# Shaping a minibinder against a PqqD family protein

The target is a PqqD family protein from Myxococcia, or possibly one domain of it. The site spans a set of its beta strands and the neighboring helices, and the binder is a 94-residue minibinder.

Target sequence: MSSLKQNSSVHFRNFDEHLILLDPNNALLHQLNEVGARIWELCDGQHTANEIANTLAQEYDVSVEQAREDLEQFTTQLKAKNLVTVGSSATT

Starting binder: MSKKKKKKEYYSVIKIKRKPKKKKKKDDEDEEGEEYIEVRFKGKFLSEKMARRIAIEAAKLAAEVLLGAKKYKIEAYVEEDENGDIVHVAKAIL

In silico complex, binder last:
Amino acid sequence: MSSLKQNSSVHFRNFDEHLILLDPNNALLHQLNEVGARIWELCDGQHTANEIANTLAQEYDVSVEQAREDLEQFTTQLKAKNLVTVGSSATT
Amino acid sequence: MSKKKKKKEYYSVIKIKRKPKKKKKKDDEDEEGEEYIEVRFKGKFLSEKMARRIAIEAAKLAAEVLLGAKKYKIEAYVEEDENGDIVHVAKAIL
Repeated sequence: MSSLKQNSSVHFRNFDEHLILLDPNNALLHQLNEVGARIWELCDGQHTANEIANTLAQEYDVSVEQAREDLEQFTTQLKAKNLVTVGSSATT
Repeated sequence: MSKKKKKKEYYSVIKIKRKPKKKKKKDDEDEEGEEYIEVRFKGKFLSEKMARRIAIEAAKLAAEVLLGAKKYKIEAYVEEDENGDIVHVAKAIL
């Protein structure tokens, strides 16, 4: 039901499937690897965590269960650092 | 995942050091302090080429966003810490 969305205040730069994020509010830089960058891309406010996990399972040829576990660990850290937000998918 | 230890290395925090310009002594010495952003990054599980590029791109982004820099020079090199870990250093020098 909830969607994941990139925090609009975060600046980012893509290169070679890697991603650098800068939060100007605390001046912290974050580096995401290939999988993390893909997850970040999918946090577009249009996908639930389940939908993201299904996509990852297909793209990386792993079980949906494995993809969900990895996604939960990763997105929990992103939320804790305010790099993504959780929105209601129940569009008003 | 199928690749090495991906989930433990999904992201890392990169520390930034900002050094202000020094403008105190202007005798006959042409010594100028330069303002710069310094990024130090250990690219664990990354190729040396990729880790170097990440450090450079992080320094560029930080200089542009945090300092509003439009012109700057990049210096990039490696250091080895006391544990033998390679540290990639990039400076964006205004």

In the starting design, the binder's first strand pairs with the target's backbone at Leu29 and Gln31. Binder Tyr10 and Tyr11 reach toward Phe74 on a target helix, while the binder's own helix lies across target Phe15, Ile20 and Leu22.

All structures and effects on binding here are computed predictions, not measurements. Each trial mutates the best design so far, called the parent sequence.

## The binder's helix and the target's sheet

The first trial is F41E+A58G+L66V, and its predicted binding is far weaker than that of the parent sequence. In the parent, Phe41 on the binder's second strand rests on target Gln31, while helix residues Ala58 and Leu66 cover target Leu29 and the Leu22 region. The variant has no reliable bound structure. Each mutation removes nonpolar surface, a plausible cause, though their shares cannot be separated.

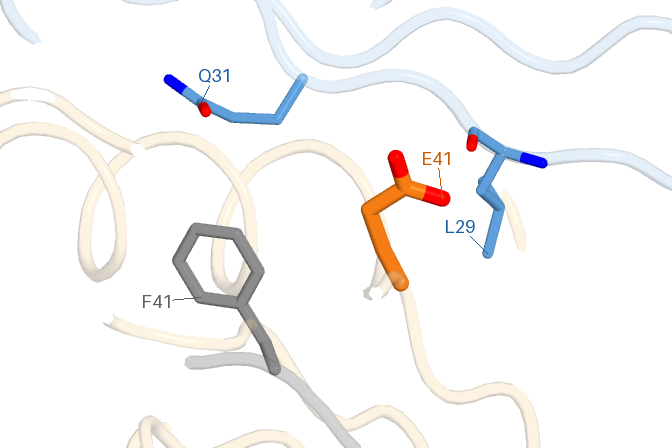
F41E near target Leu29 and Gln31, overlaid on the earlier pose, with the old side chain gray, the new one orange and target residues blue. Dashes in these pictures mark polar contacts in a single prediction; a bond that most other predictions lack is treated as absent in the text.

Applied to this binder, R53K+L61E is predicted to be detrimental. Binder Arg53 forms a salt bridge with target Asp16, and binder Leu61 sits among target His11, Phe12, Arg13, Ile20 and Leu22. The variant's placement is uncertain. Lysine keeps the positive charge, so the likelier problem is glutamate, which is costly to bury among nonpolar groups.

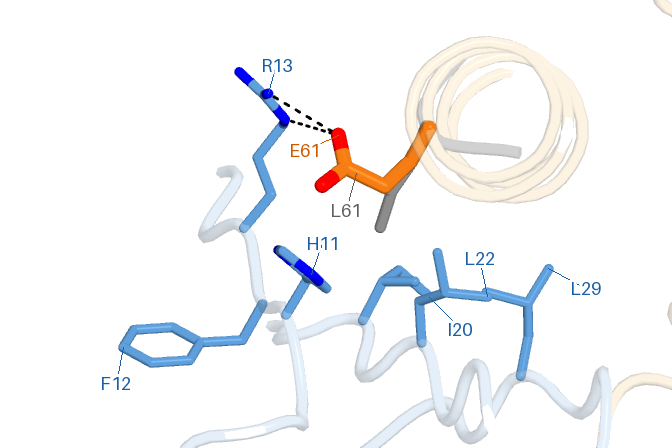
L61E among target His11, Phe12, Arg13, Ile20 and Leu22.

Against the target, M1E+V13L+L61M makes for an essentially unchanged binder in the prediction. Methionine keeps all of Leu61's partners, suggesting that another sizable nonpolar side chain can serve there. The binder's first residue lets go of target Val62, and its position 13 only grazes the target with either side chain. The parent sequence stays.

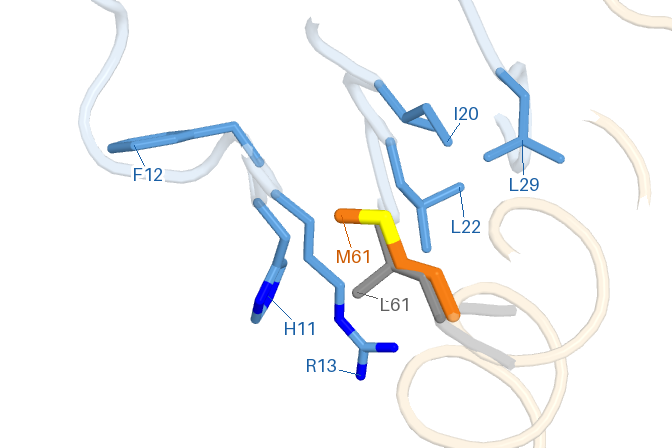
L61M beside target His11, Phe12, Arg13, Ile20 and Leu22.

Predicted binding after E57D+A58R deteriorates sharply. In the parent's helix, Glu57 lies against target Phe15 and Ala58 against target Leu29, but the variant finds no convincing placement. Aspartate shortens the reach toward Phe15, and arginine probably forces a long, charged group into a tight, nonpolar space.

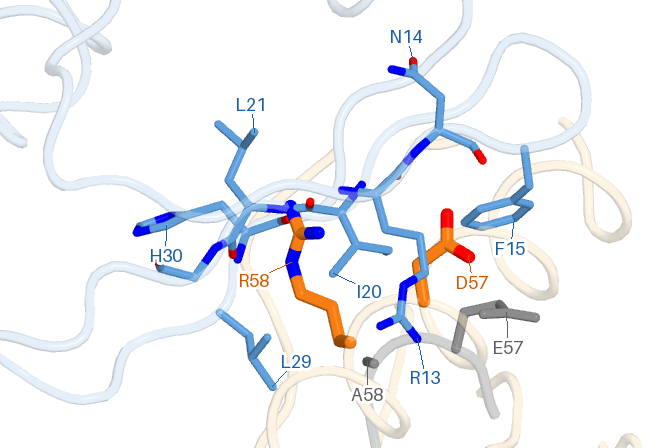
A58R and E57D overlaid on the earlier pose, near target Phe15, Ile20 and Leu29.

## The paired strand and the helix beside it

Variant S12D+A62M has lower predicted affinity than the parent sequence. Binder Ser12 hydrogen bonds to target Gln31 through both backbone and side chain, and aspartate loses both links. Met62 on the binder's helix reaches target Leu22 and Leu29 better than alanine does, but binder Leu66 comes off Leu22. The added packing apparently cannot make up for the disturbed strand pairing.

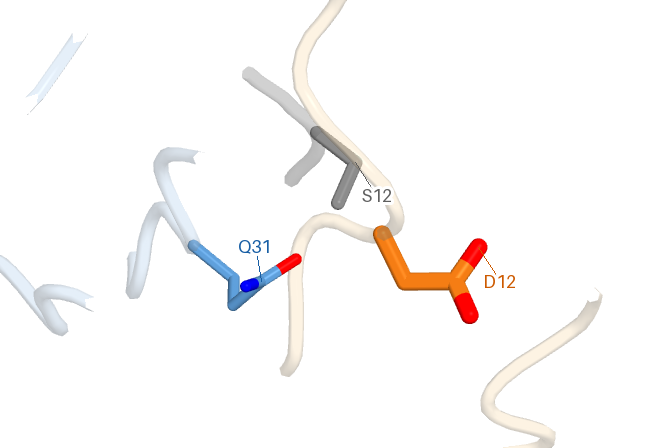
S12D next to target Gln31.

Next comes K6N+Y11I+I16L, whose predicted binding is far stronger than the parent's. On the binder's first strand, Ile11 keeps tyrosine's contacts with target Leu32, Phe74 and Lys81 and adds His30. Leu16 holds target Leu29 and picks up Ala27, while loop position 6 has no lasting contact before or after. Isoleucine favors strands and may fit this nonpolar recess more snugly, although the trial does not isolate it. All three mutations are carried forward in the new parent sequence.

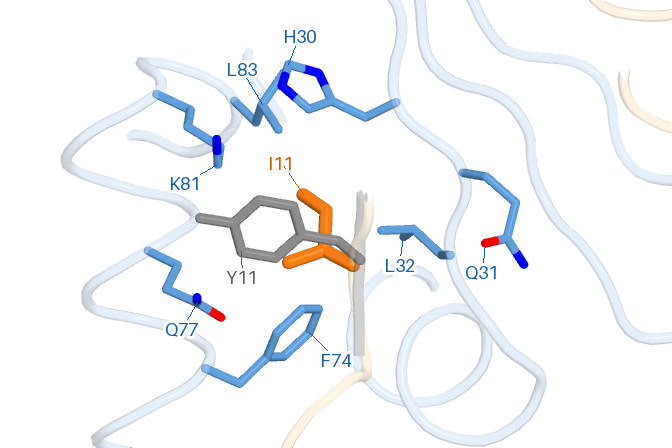
Y11I among target His30, Leu32, Phe74 and Lys81.

S2E+S12L+L61A is predicted to be highly detrimental to binding. The variant cannot be placed with confidence. Binder position 2 has no stable contact to lose, but leucine cannot reproduce Ser12's side-chain hydrogen bond to target Gln31. Alanine would also leave a gap where binder Leu61 meets target Ile20 and Leu22, so either change could be responsible.

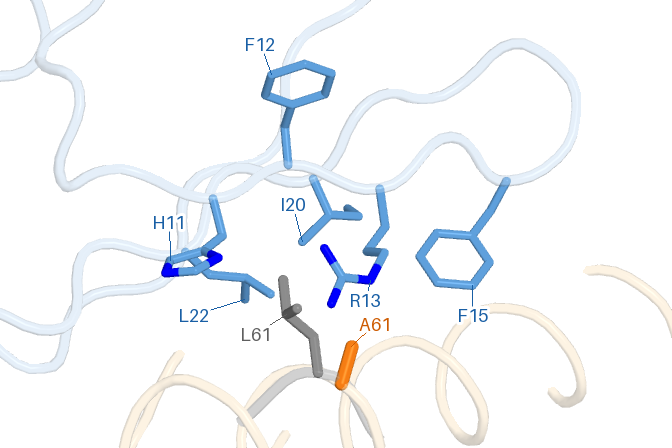
L61A facing target His11, Phe12, Ile20 and Leu22.

M50F+A58G+L66A makes for a much worse binder by prediction. On the binder's helix, Phe50 adds target Phe15 to methionine's contacts with Asp16 and His18. However, Gly58 all but loses target Ile20 and Leu29, and Ala66 retreats from Leu22 and Pro24. Thinner packing probably outweighs the gain, and glycine may also loosen the helix.

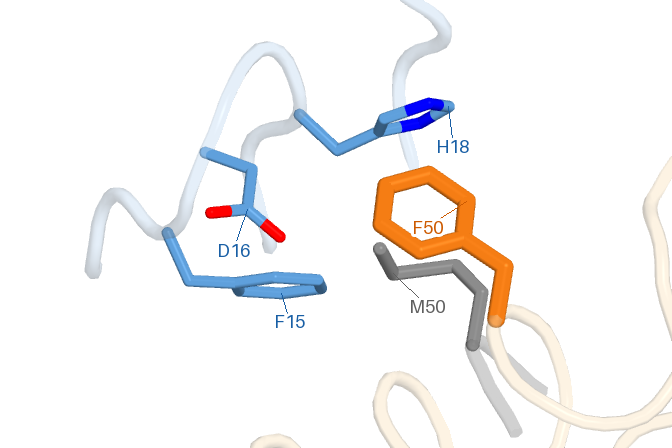
M50F beside target Phe15, Asp16 and His18.

Modelled binding deteriorates after I14F+M50R. Phe14 on the binder's strand keeps the backbone bond to target Leu29 but loses isoleucine's contact with His30. Binder Arg50 touches target His18 and gives up Asp16, forming no salt bridge despite the opposite charges. Both larger side chains seem to fit less well.

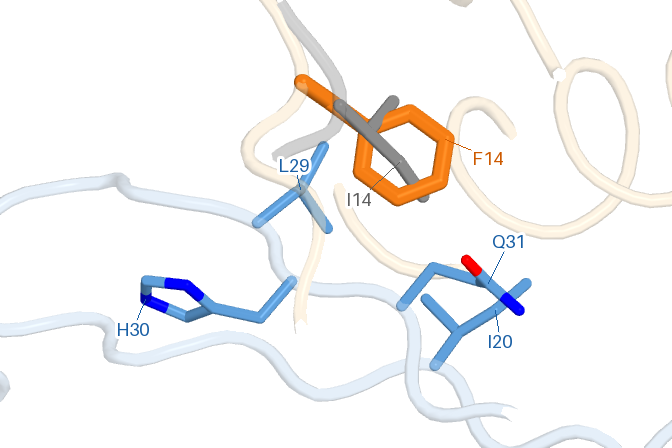
I14F near target Ile20, Leu29, His30 and Gln31.

## The N-terminal loop and the start of the strand

Variant M1P+E57Q+L66M has a predicted affinity similar to the parent's and is not kept. Binder Met1 lies against target Leu56, Tyr60, Ala67 and Asp70, and proline abandons them all, which suggests these contacts add little. In the binder's helix, Gln57 retains target Phe15 and adds Ile20, while Met66 holds Leu22 but loses Pro24.

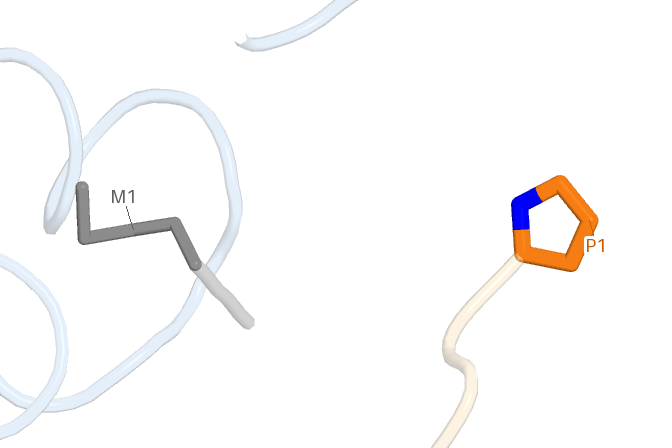
M1P, with the old binder overlaid on the new pose and no target residue close enough to draw.

For M1Q+I11T+M50L, predicted binding is weaker than that of the parent sequence. Threonine is branched like isoleucine but smaller and polar, and at binder position 11 it keeps target Phe74 while losing His30, Leu32 and Lys81. That underfilled recess is the likeliest cause. The binder's first residue also detaches, and its Leu50 loses target Asp16.

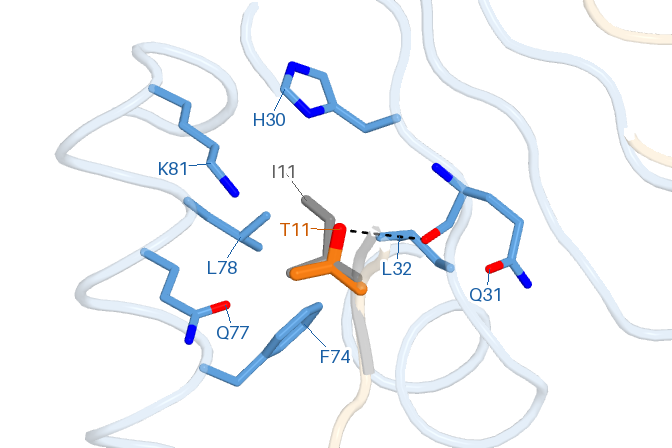
I11T near target His30, Leu32, Phe74 and Lys81.

Applied to this binder, M1S+S2N+K49L is predicted to be neutral, so the parent stays. Binder positions 2 and 49 make no persistent contact with either side chain. Serine sheds Met1's contacts with the target, again with no apparent cost.

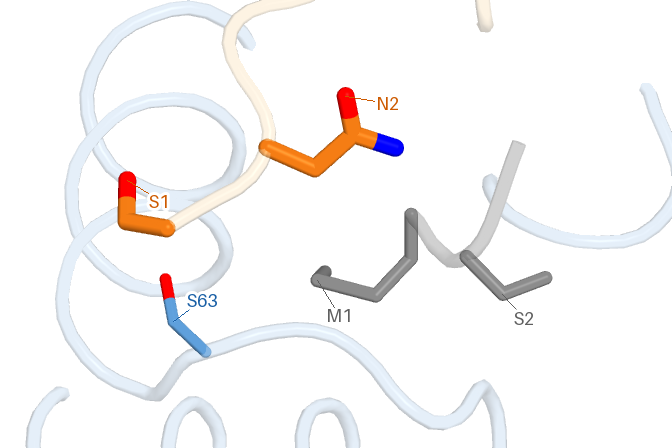
M1S and S2N near target Ser63, with the old binder overlaid on the new pose.

Against the target, I11Y+S12E+V13L makes for a worse predicted binder. The restored binder Tyr11 touches target Gln77 but loses His30. Binder Glu12 keeps the backbone bond to target Gln31 without serine's side-chain bond, and Leu13 remains peripheral. Since V13L also appears in a neutral trial, positions 11 and 12 are the stronger suspects.

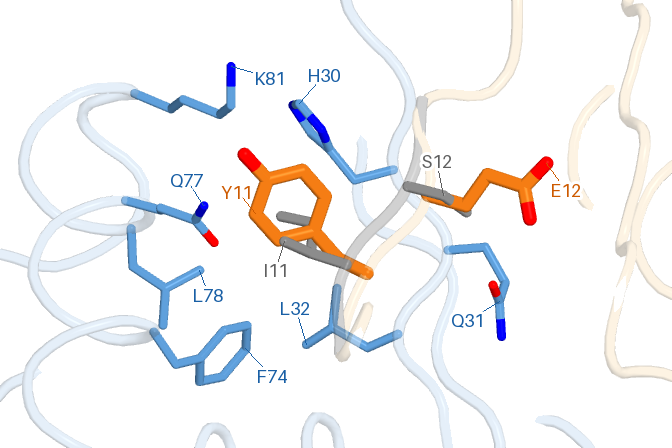
I11Y and S12E near target His30, Gln31, Leu32 and Phe74.

Predicted binding falls steeply after Y10S+L16Y+F41T. Binder Tyr10 bonds to the backbone of target Asn33 and rests on Val35, Ile39, Asp70 and Phe74, all of which serine loses. Binder Tyr16 leaves target Ala27 and Leu29, and Thr41 leaves Gln31. The binder shifts as a whole, pulling its Ile11 off target Leu32 and Phe74, perhaps because both ends of the strand lose their grip.

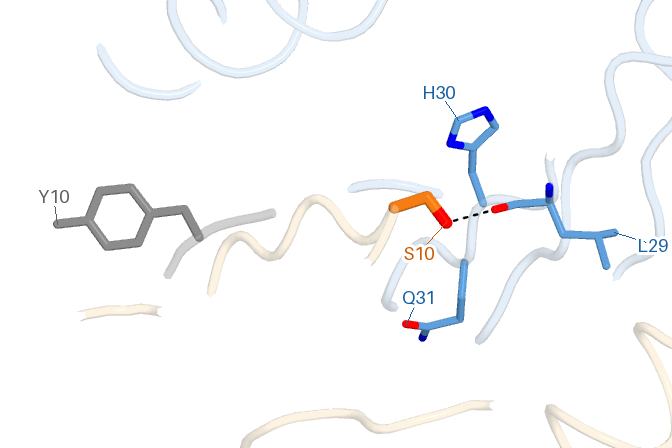
Y10S near target Leu29, His30 and Gln31, with the old binder overlaid on the new pose.

## Around target Gln31 and Ile20

Variant S12Q+L61F has higher predicted affinity than the parent sequence. Binder Gln12 preserves both the backbone and side-chain hydrogen bonds to target Gln31, and Phe61 keeps all of leucine's partners. Nearby, binder Glu57 gains target Arg13 and Ile20, and Ala62 replaces Ala58 against target Leu29. The ring may fill its patch more fully, but the contacts do not show which mutation matters more. Both pass into the new parent sequence.

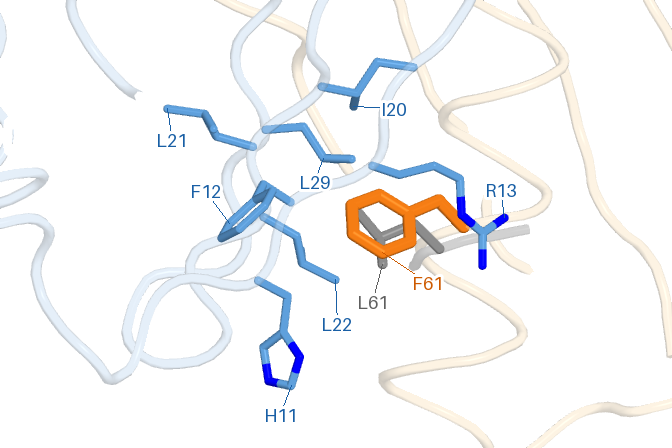
L61F among target His11, Phe12, Arg13, Ile20 and Leu22.

With F41Q+I54T+F61H, predicted binding is far weaker than the parent's. Binder Phe41 and Ile54 both meet target Gln31, with Ile54 also covering Phe15 and His18, while Phe61 occupies the patch around Ile20. No dependable complex emerges for the variant. Every replacement is more polar, which suggests that these positions need nonpolar surface and that a ring alone may not suffice at 61.

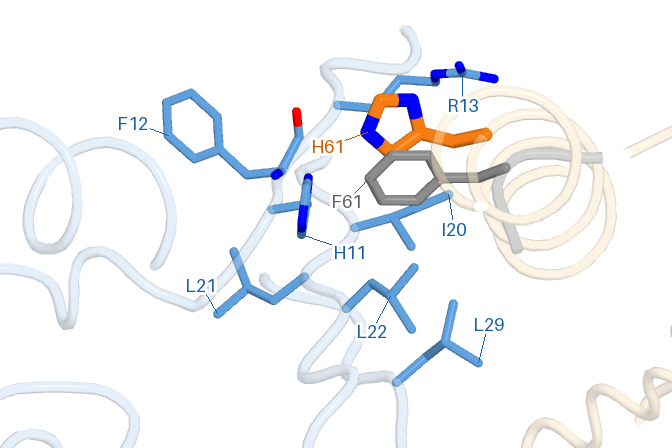
F61H overlaid on the earlier pose, near target His11, Phe12, Ile20 and Leu22.

I11Y+L46W+L66F is predicted to be strongly detrimental. Binder Tyr11 gains a hydrogen bond to target His30 and contact with Leu78, but loses Phe74 and Gln77. Trp46, in a binder loop, now presses on target Gln31, and binder Phe66 adds Ala27 to Leu22 and Pro24. Losing Phe74 may matter, but the contacts do not fully explain so large a drop.

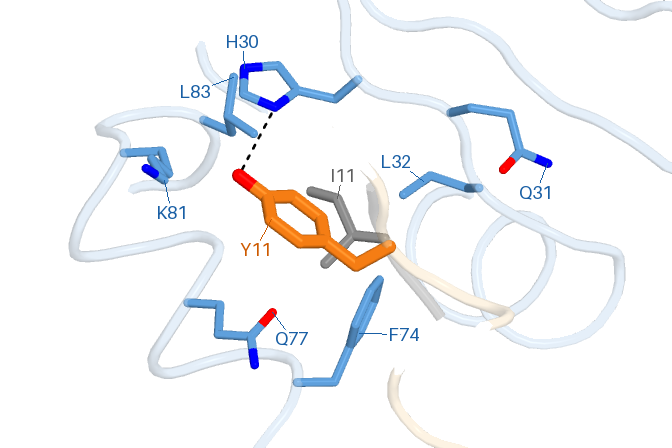
I11Y among target His30, Leu32, Phe74 and Gln77.

F41H+A58F makes for a much worse binder in the prediction. Binder His41 only brushes target Gln31. Binder Phe58 extends beyond alanine's contact with target Ile20 to Leu29, His30 and Gln31, while binder Ile14 loses His30 and Gln31. The ring seems to crowd out the binder's own strand, so its new contacts come at a price.

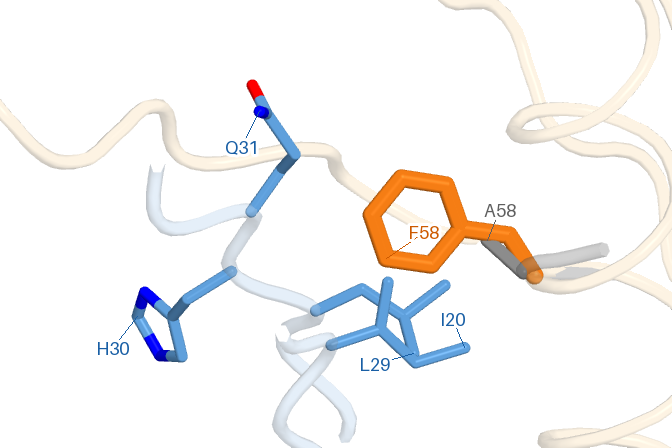
A58F near target Ile20, Leu29, His30 and Gln31.

## The whole interface

The best design overall carries K6N+Y11I+S12Q+I16L+L61F. It is predicted to bind far better than the starting design, with a confidently modelled interface.

Final binder: MSKKKNKKEYIQVIKLKRKPKKKKKKDDEDEEGEEYIEVRFKGKFLSEKMARRIAIEAAKFAAEVLLGAKKYKIEAYVEEDENGDIVHVAKAIL

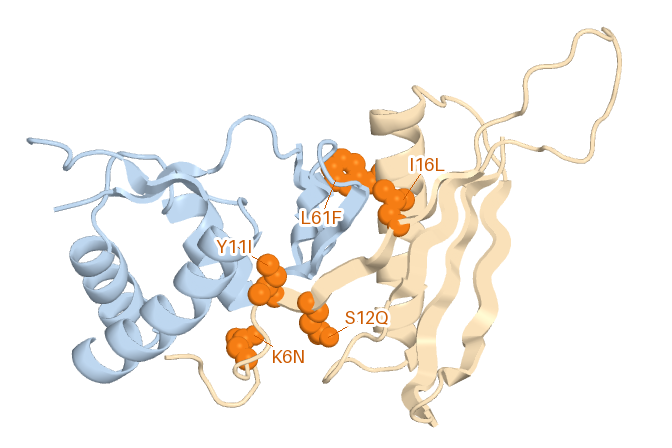
The final complex, with the target pale blue, the binder pale orange and side chains that differ from the start as orange spheres.

The predictions favor a binder strand paired along target Leu29 to Asn33, though each side-chain preference is inferred from combined mutations. Binder Tyr10 and the compact, nonpolar Ile11 flank target Phe74. Position 12 suits an uncharged hydrogen-bonding partner for target Gln31, such as glutamine or serine. Ile14 and Leu16 cover target Leu29, and Phe41 backs them up at Gln31.

On the binder's helix, the predictions favor a large nonpolar residue at 61, with phenylalanine in the best design, along with isoleucine at 54, alanine at 58, and leucine or methionine at 66. Around that core, binder Arg53 pairs with target Asp16, and Glu57 and Glu64 pair with target Arg13. Binder positions 1, 2 and 49 appear tolerant.

The changes to avoid, by these predictions, are acidic residues at binder position 12, polar ones at 41 and 61, and glycine or bulky side chains at 58. Trimming Tyr10, Ile11, Leu66 or the residue at 61 also looks unfavorable, as does adding bulk that displaces the paired strand.